# A helical minibinder on the surface of NPr

The binder covered a mostly helical face of the phosphocarrier protein NPr. A histidine and an arginine marked one end, a helix bearing glycine, glutamate and threonine ran along one side, and a patch of isoleucine, leucine and methionine lay beside it.

Target sequence: MIDTTVDVINKLGLHARASGKLIEVTTKFRSTIQIGKGDKLVDAKNILSLLMLGAGKGTTLRLVIDGADEEKALSEVQALFAAKFYEAD

Starting binder: SELEAFARKVLREAGFSPEEQERRLRENAALIELAGIEDEDERAQARVLLAIQVLYDRGDPGWRERFREGLALADEFREERRREREARRRARHQ

Predicted starting complex, target first:
Amino acid sequence: MIDTTVDVINKLGLHARASGKLIEVTTKFRSTIQIGKGDKLVDAKNILSLLMLGAGKGTTLRLVIDGADEEKALSEVQALFAAKFYEAD
Amino acid sequence: SELEAFARKVLREAGFSPEEQERRLRENAALIELAGIEDEDERAQARVLLAIQVLYDRGDPGWRERFREGLALADEFREERRREREARRRARHQ
């Protein structure tokens, strides 16, 4: 089980398009993937949950991953956040 | 719009009756309001993503292809609206 953080550094934050990109990554893995603020974690494979989270630029989110492929999932999720969800703005 | 038509197509292909399709679309619209999403391009993308969530939840093997298709369509919608805004700006300055 991995319990760490990721930072929202893209201008628009975890808005609808960014949430869609995150789902595209998280659903590749069998691990459970939870993301949120403190103890309020949501399923990172559920679009409604991500939209309701609505994390803005500058937010530090907790990331909890548990499963056989958890290390690979962590690597790809971290890469996506660091790449600002491939947004030029 | 094309995005609403796509969302309805996804629900129809998942086996929902026309009545259930309309109910699901209304529920998703309410969820978008609850989430506080106001930008029209973002709302359009959310509609598509919420419709596809149904296929994912059911384990439908085609959900990933529909997901990519829906994201591409949402990007085209965003680009069309951007071009419309620029065209209006140019017309206002003539």

The binder's helix 2 reached the target's L48 and M52, helix 3 crossed from A16 to I47 and K45, and helix 4 followed the stretch from R17 to T27. All structures and outcomes here were computed, with binding predicted from a model's score for the interface and never measured. Each design was built on, and compared with, the best one so far, called the baseline.

## The rims and center of the interface

The first design carried E42K, which was predicted to destabilize the complex. The binder's E42, on helix 3, had rested against the target's H15 and A16 and hydrogen-bonded to the A16 backbone. With lysine, the model could not place the binder reliably. A glutamate can accept hydrogen bonds from backbone amides, whereas lysine cannot, and its positive charge probably sat poorly near the target's R17.

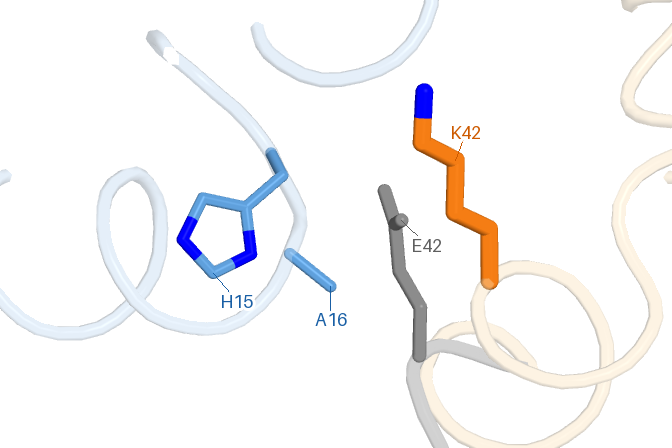
E42K beside the target's H15 and A16, with the old side chain in gray, the new one in orange and target residues in blue. These views use one predicted model apiece and draw its polar contacts as dashes; the text counts only contacts that most of the models share.

Pairing A35W with R78I gave a large predicted loss. On helix 2, A35 had only grazed the target's L51 and M52, while R78 on helix 4 had stood near the like-charged target R17. No dependable pose emerged. Tryptophan may have been too bulky, outweighing any relief of repulsion, but the two effects could not be separated.

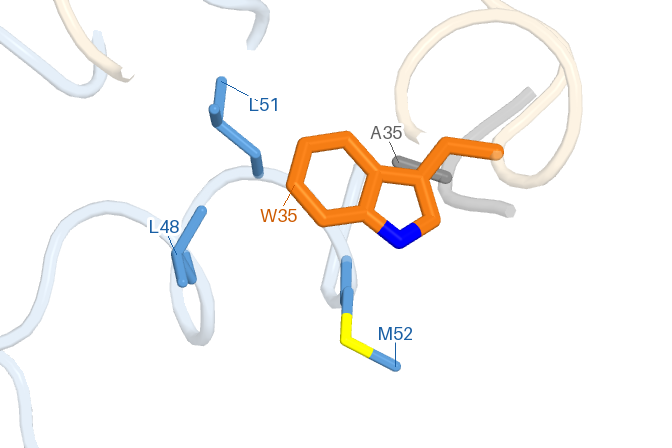
A35W with the target's L48, L51 and M52.

The combination of L49A, L50F, Y56W and F67H was inferior by the score. On helix 3, L49 had covered the target's A16, G20 and I47, L50 had met L48, and Y56 had leaned on T27 and K45. On helix 4, F67 had lain over the target's G20, I23 and E24. Much of the nonpolar surface was reshaped at once, the pose became uncertain, and no single edit could be blamed.

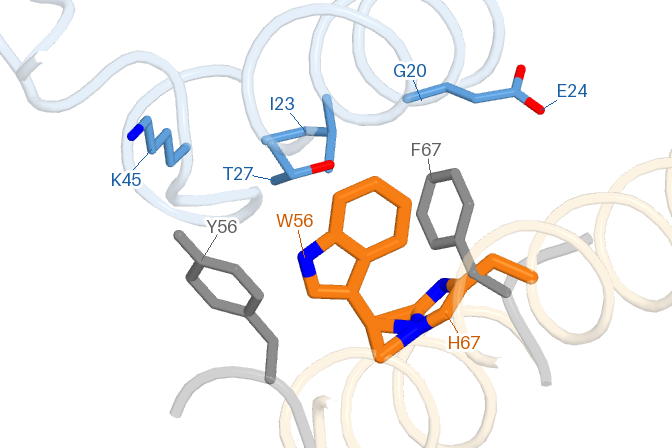
F67H and Y56W, laid onto the earlier design's pose, with the target's G20, I23, E24, T27 and K45.

On its own, A35Y was predicted to diminish binding. Tyrosine replaced the methyl group beside the target's L51 and M52, and again the binder found no convincing placement. Together with the tryptophan design, this suggested too little room for an aromatic ring.

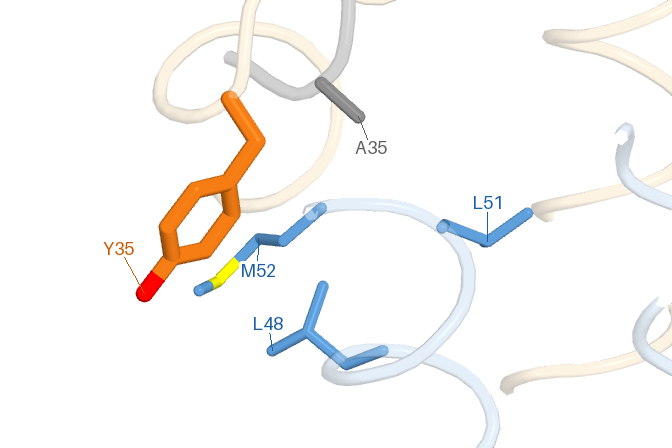
A35Y with the target's L48, L51 and M52.

## Helix 1, away from the contact surface

K9R brought a predicted gain and became part of the baseline. Neither the lysine nor the arginine touched the target consistently, so direct contacts did not explain the result. In the new baseline's model, the binder's E42 also hydrogen-bonded to the target's H15 and R17 backbone and formed a salt bridge with R17.

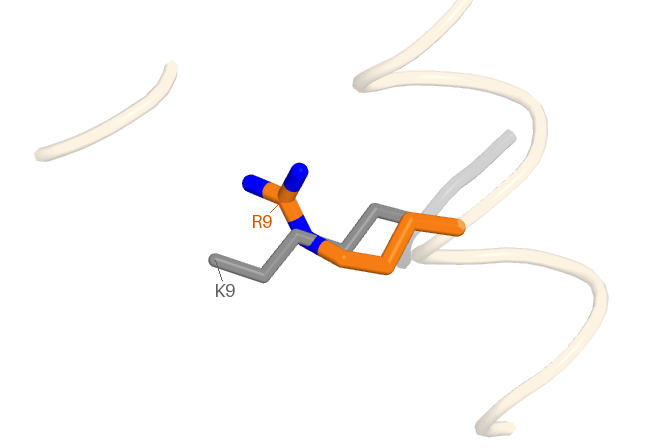
K9R, with no target residue close enough to be drawn.

## Helices 2 to 4, across the target's face

With Q53H and R64H together, the design was inferior by the score. Histidine at binder position 53 kept the glutamine's packing on the target's N46 and I47 and its hydrogen bond to the I47 backbone, and added a bond to the K45 backbone. On helix 4, R64 had hydrogen-bonded to the target's T27 and to the backbone of E24 and T27, but the shorter histidine merely rested on T27. Losing the arginine's reach was a plausible cause, although neither edit was tested alone.

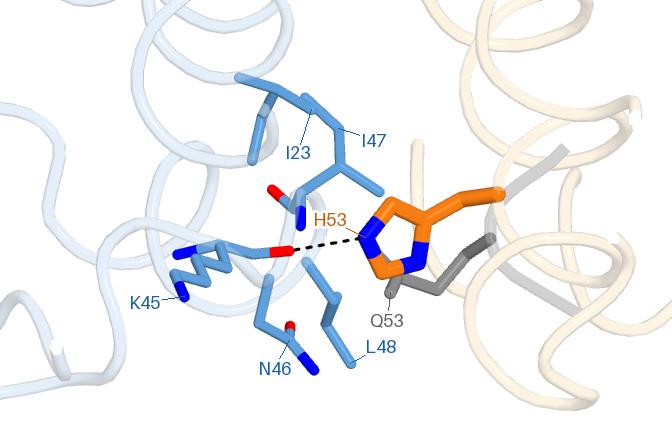
Q53H with the target's I23, K45, N46, I47 and L48.

L31Y left predicted binding essentially unchanged and was not kept. Tyrosine on helix 2 lay against the target's L48 just as leucine had. This position apparently had room for a ring but drew no benefit from it.

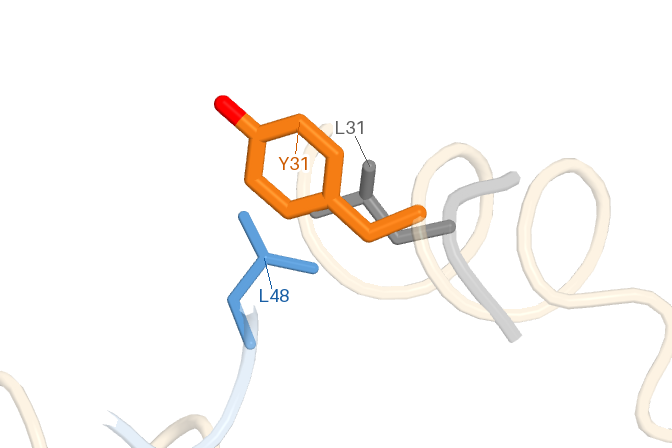
L31Y with the target's L48.

L49M with L50Q was predicted to destabilize the complex severely. In the baseline, these leucines had pressed on the target's G20 and I47, and on L48 and L51, respectively. The variant had no trustworthy pose. Methionine is more flexible than leucine, and glutamine brought a polar amide to a greasy patch, so either could have upset the fit.

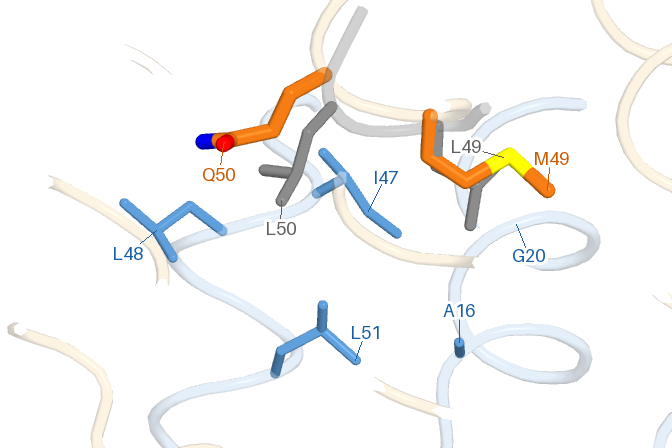
L49M and L50Q with the target's A16, G20, I47, L48 and L51.

A large predicted loss followed from E42I and R64Y, and the binder's position became indeterminate. Isoleucine could make none of E42's polar bonds to the target's H15, A16 and R17. Tyrosine was an unlikely substitute for the arginine's bonding at the target's E24 and T27. The design had probably weakened anchors at both ends of the site.

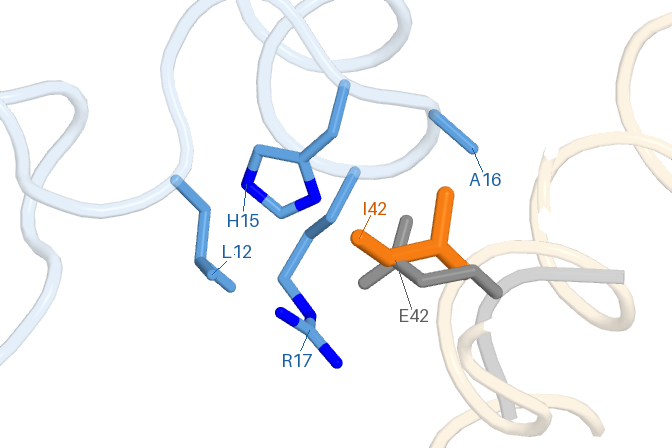
E42I, laid onto the earlier design's pose, with the target's L12, H15, A16 and R17.

L50A was about level with the baseline by the score and was set aside. Alanine still touched the target's L48 but no longer reached L51. Meanwhile the binder's A35 settled against the target's M52 and its Q53 bonded to the K45 backbone, which may have offset contacts lost here and around A16 and R17. A full leucine therefore seemed dispensable at position 50.

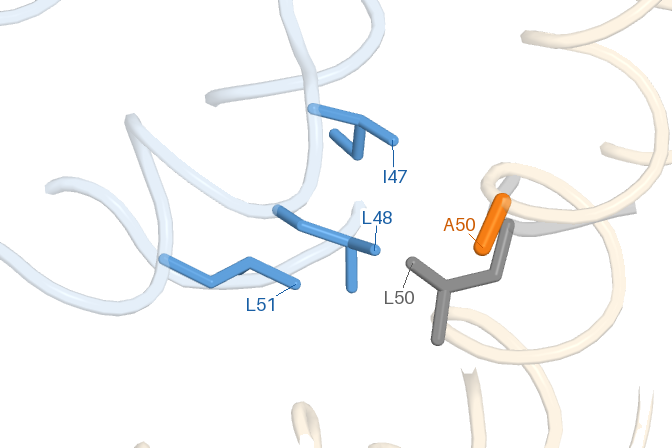
L50A with the target's I47, L48 and L51.

Y56W combined with R64H was predicted to diminish binding sharply. Both original residues had met the target's T27, with Y56 also touching K45 and R64 bonding to the E24 backbone. The earlier R64H design had kept a defined pose, but this one did not. Enlarging the ring at 56 may have compounded the loss of the arginine.

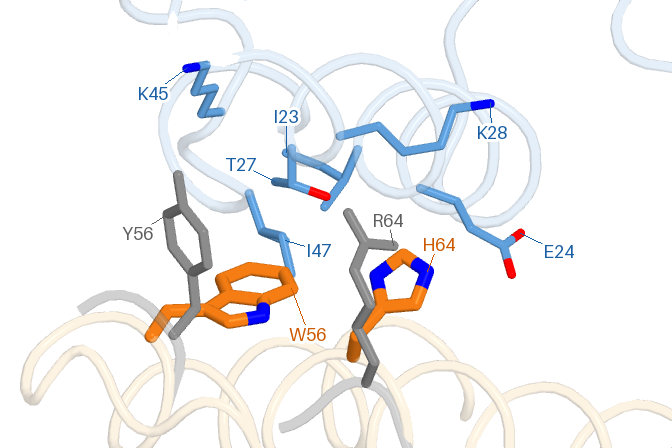
Y56W and R64H, laid onto the earlier design's pose, with the target's I23, E24, T27, K28, K45 and I47.

The single edit L49N produced a predicted loss. Asparagine stayed against the target's I47 and formed a hydrogen bond to the A16 backbone, but gave up the leucine's contact with G20. The binder's F67 also slipped off the target's E24. Glycine leaves a hollow on a helix surface, and filling it with a leucine seemed to be worth more than the new bond.

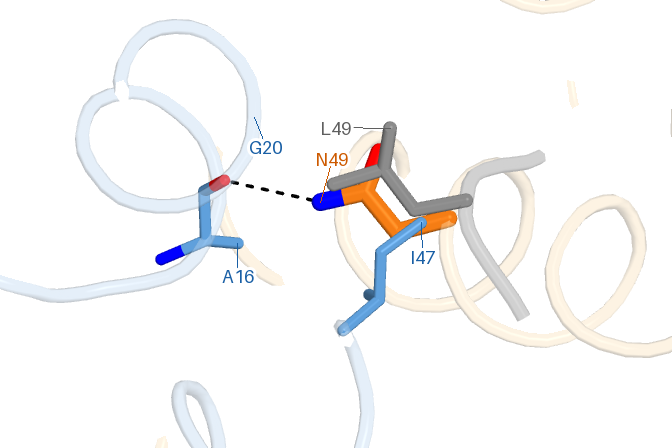
L49N with the target's A16, G20 and I47.

Q53T was predicted to destabilize the complex, and its pose was unresolved. Glutamine had stretched across the target's N46 to hydrogen-bond with the I47 backbone. Threonine is polar too, but was probably too short to do the same, and its branched side chain is less suited to a helix.

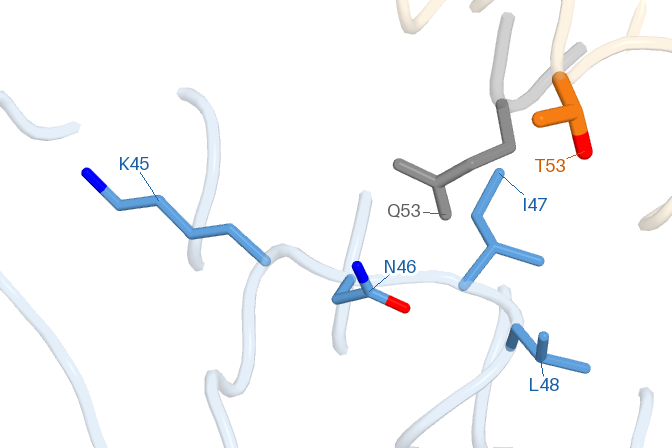
Q53T with the target's K45, N46, I47 and L48.

A46D was far inferior by the score. This alanine on helix 3 had only brushed the target's A16 and L51, yet with aspartate the model settled on no clear arrangement. A carboxylate between nonpolar groups would have to shed water without gaining a partner. Light contact evidently need not mean spare room.

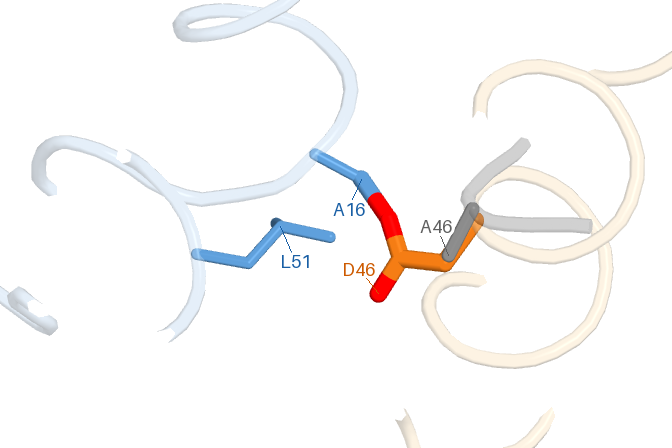
A46D with the target's A16 and L51.

## The margins and the helix from R17 to T27

L34M and Y56N together were predicted to diminish binding. Methionine on helix 2 scarcely reached the target's M52, where leucine had packed. Asparagine at 56 lost the tyrosine's contact with the target's T27 and only skimmed K45. Packing thinned at both margins, which probably outweighed a new contact between the binder's R64 and the target's K28.

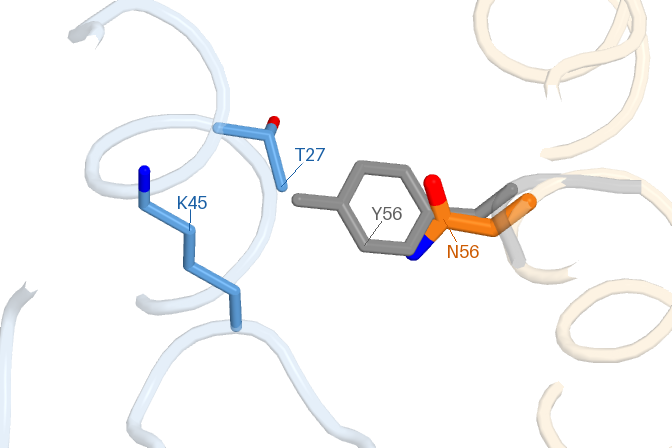
Y56N with the target's T27 and K45.

R68E led to a large predicted loss, with no reliable pose. The arginine, on helix 4, had made only glancing contact with the target's E24. Charges act over a distance, however, and the reversal probably turned a mild attraction into repulsion.

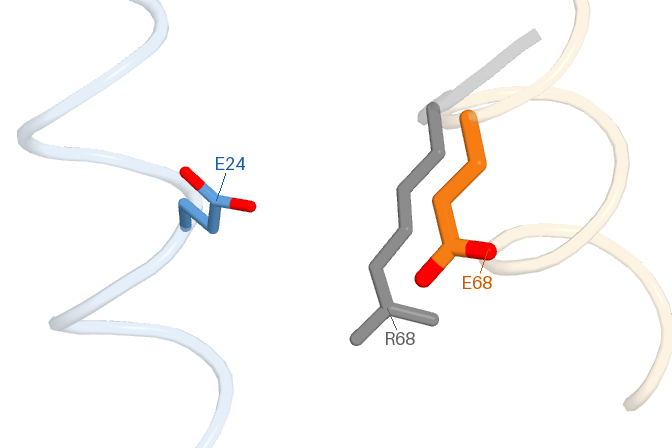
R68E with the target's E24.

The design bearing L49A and R68Y was inferior by the score, and its placement was also uncertain. Alanine removed most of the side chain that had covered the target's G20 and I47, while tyrosine removed the positive charge near E24. Both fitted the earlier results at these positions, though their shares were unknown.

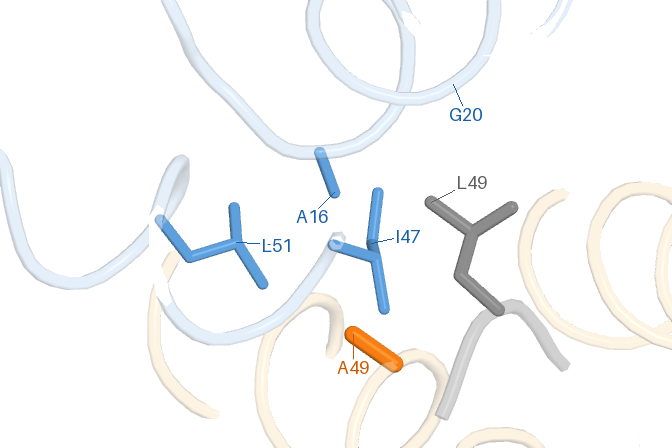
L49A with the target's A16, G20, I47 and L51.

Q45D with F67Q was predicted to boost binding greatly, and both entered the baseline. On helix 3, Q45 had packed on the target's A16 and R17, whereas aspartate kept the R17 contact and added a salt bridge to it. On helix 4, glutamine exchanged the phenylalanine's packing on the target's G20, I23 and E24 for hydrogen bonds to the G20 backbone and to E24. The binder's L71 also came to rest on the target's R17, while E42 and R64 lost their bonds to the R17 and T27 backbones, respectively. Each new side chain seemed well matched to its polar neighbors, but the credit belonged to the pair.

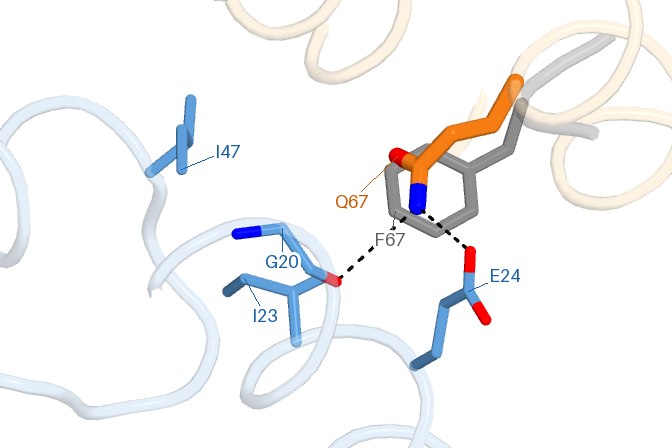
F67Q with the target's G20, I23, E24 and I47.

Adding E13M, E33K, L34A and L71M was predicted to stabilize the complex, and these edits were carried forward. Binder positions 13 and 33 made no lasting contact with the target before or after. Alanine at 34 largely withdrew from the target's M52, and methionine at 71 lay on R17 as leucine had. The binder's E42 lost its packing on the target's H15, as did L49 on A16, so the contacts offered no clear reason for the gain.

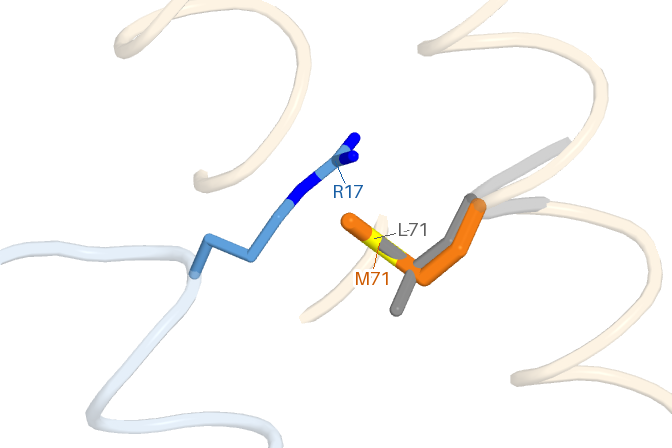
L71M with the target's R17.

## The whole interface

The best design carried K9R, E13M, E33K, L34A, Q45D, F67Q and L71M. It was far superior to the starting binder by the score, and its interface was modelled with confidence.

Final binder: SELEAFARRVLRMAGFSPEEQERRLRENAALIKAAGIEDEDERADARVLLAIQVLYDRGDPGWRERQREGMALADEFREERRREREARRRARHQ

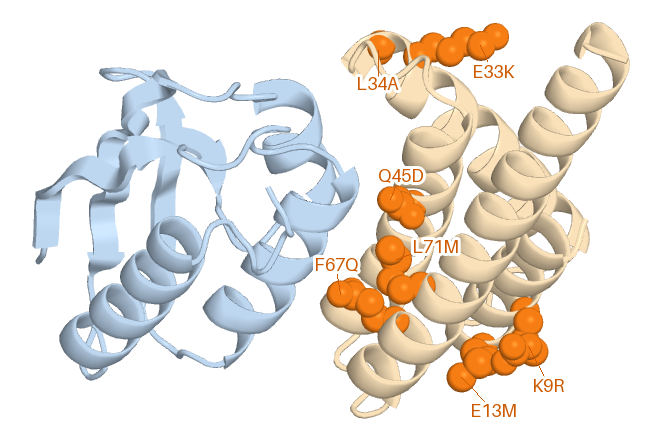
The whole final complex, with the target in pale blue, the binder in pale orange and side chains that differ from the start as orange spheres.

The predictions favored a nonpolar center held between polar anchors. At one end, the binder's E42 bonded to the target's A16 backbone, and acidic D45 and D75 paired with R17, with M71 packed alongside. In the center, binder L49 covered the target's G20 and I47, and the long amide of Q53 reached the K45 and I47 backbone. Along the target's helix, binder Q67 hydrogen-bonded at G20 and E24 and R64 at E24 and T27, while aromatic Y56 and W63 lay on T27. Binder positions 31 and 50, facing the target's L48, tolerated tyrosine and alanine, respectively.

For this target, the predictions favored keeping binder positions 35 and 46 small and uncharged, 42 acidic, 49 a leucine and 68 positive. They argued against an aromatic ring at 35, a short side chain at 53, a polar or much smaller one at 49, and any charge reversal facing the target's R17 from position 42 or its E24 from position 68.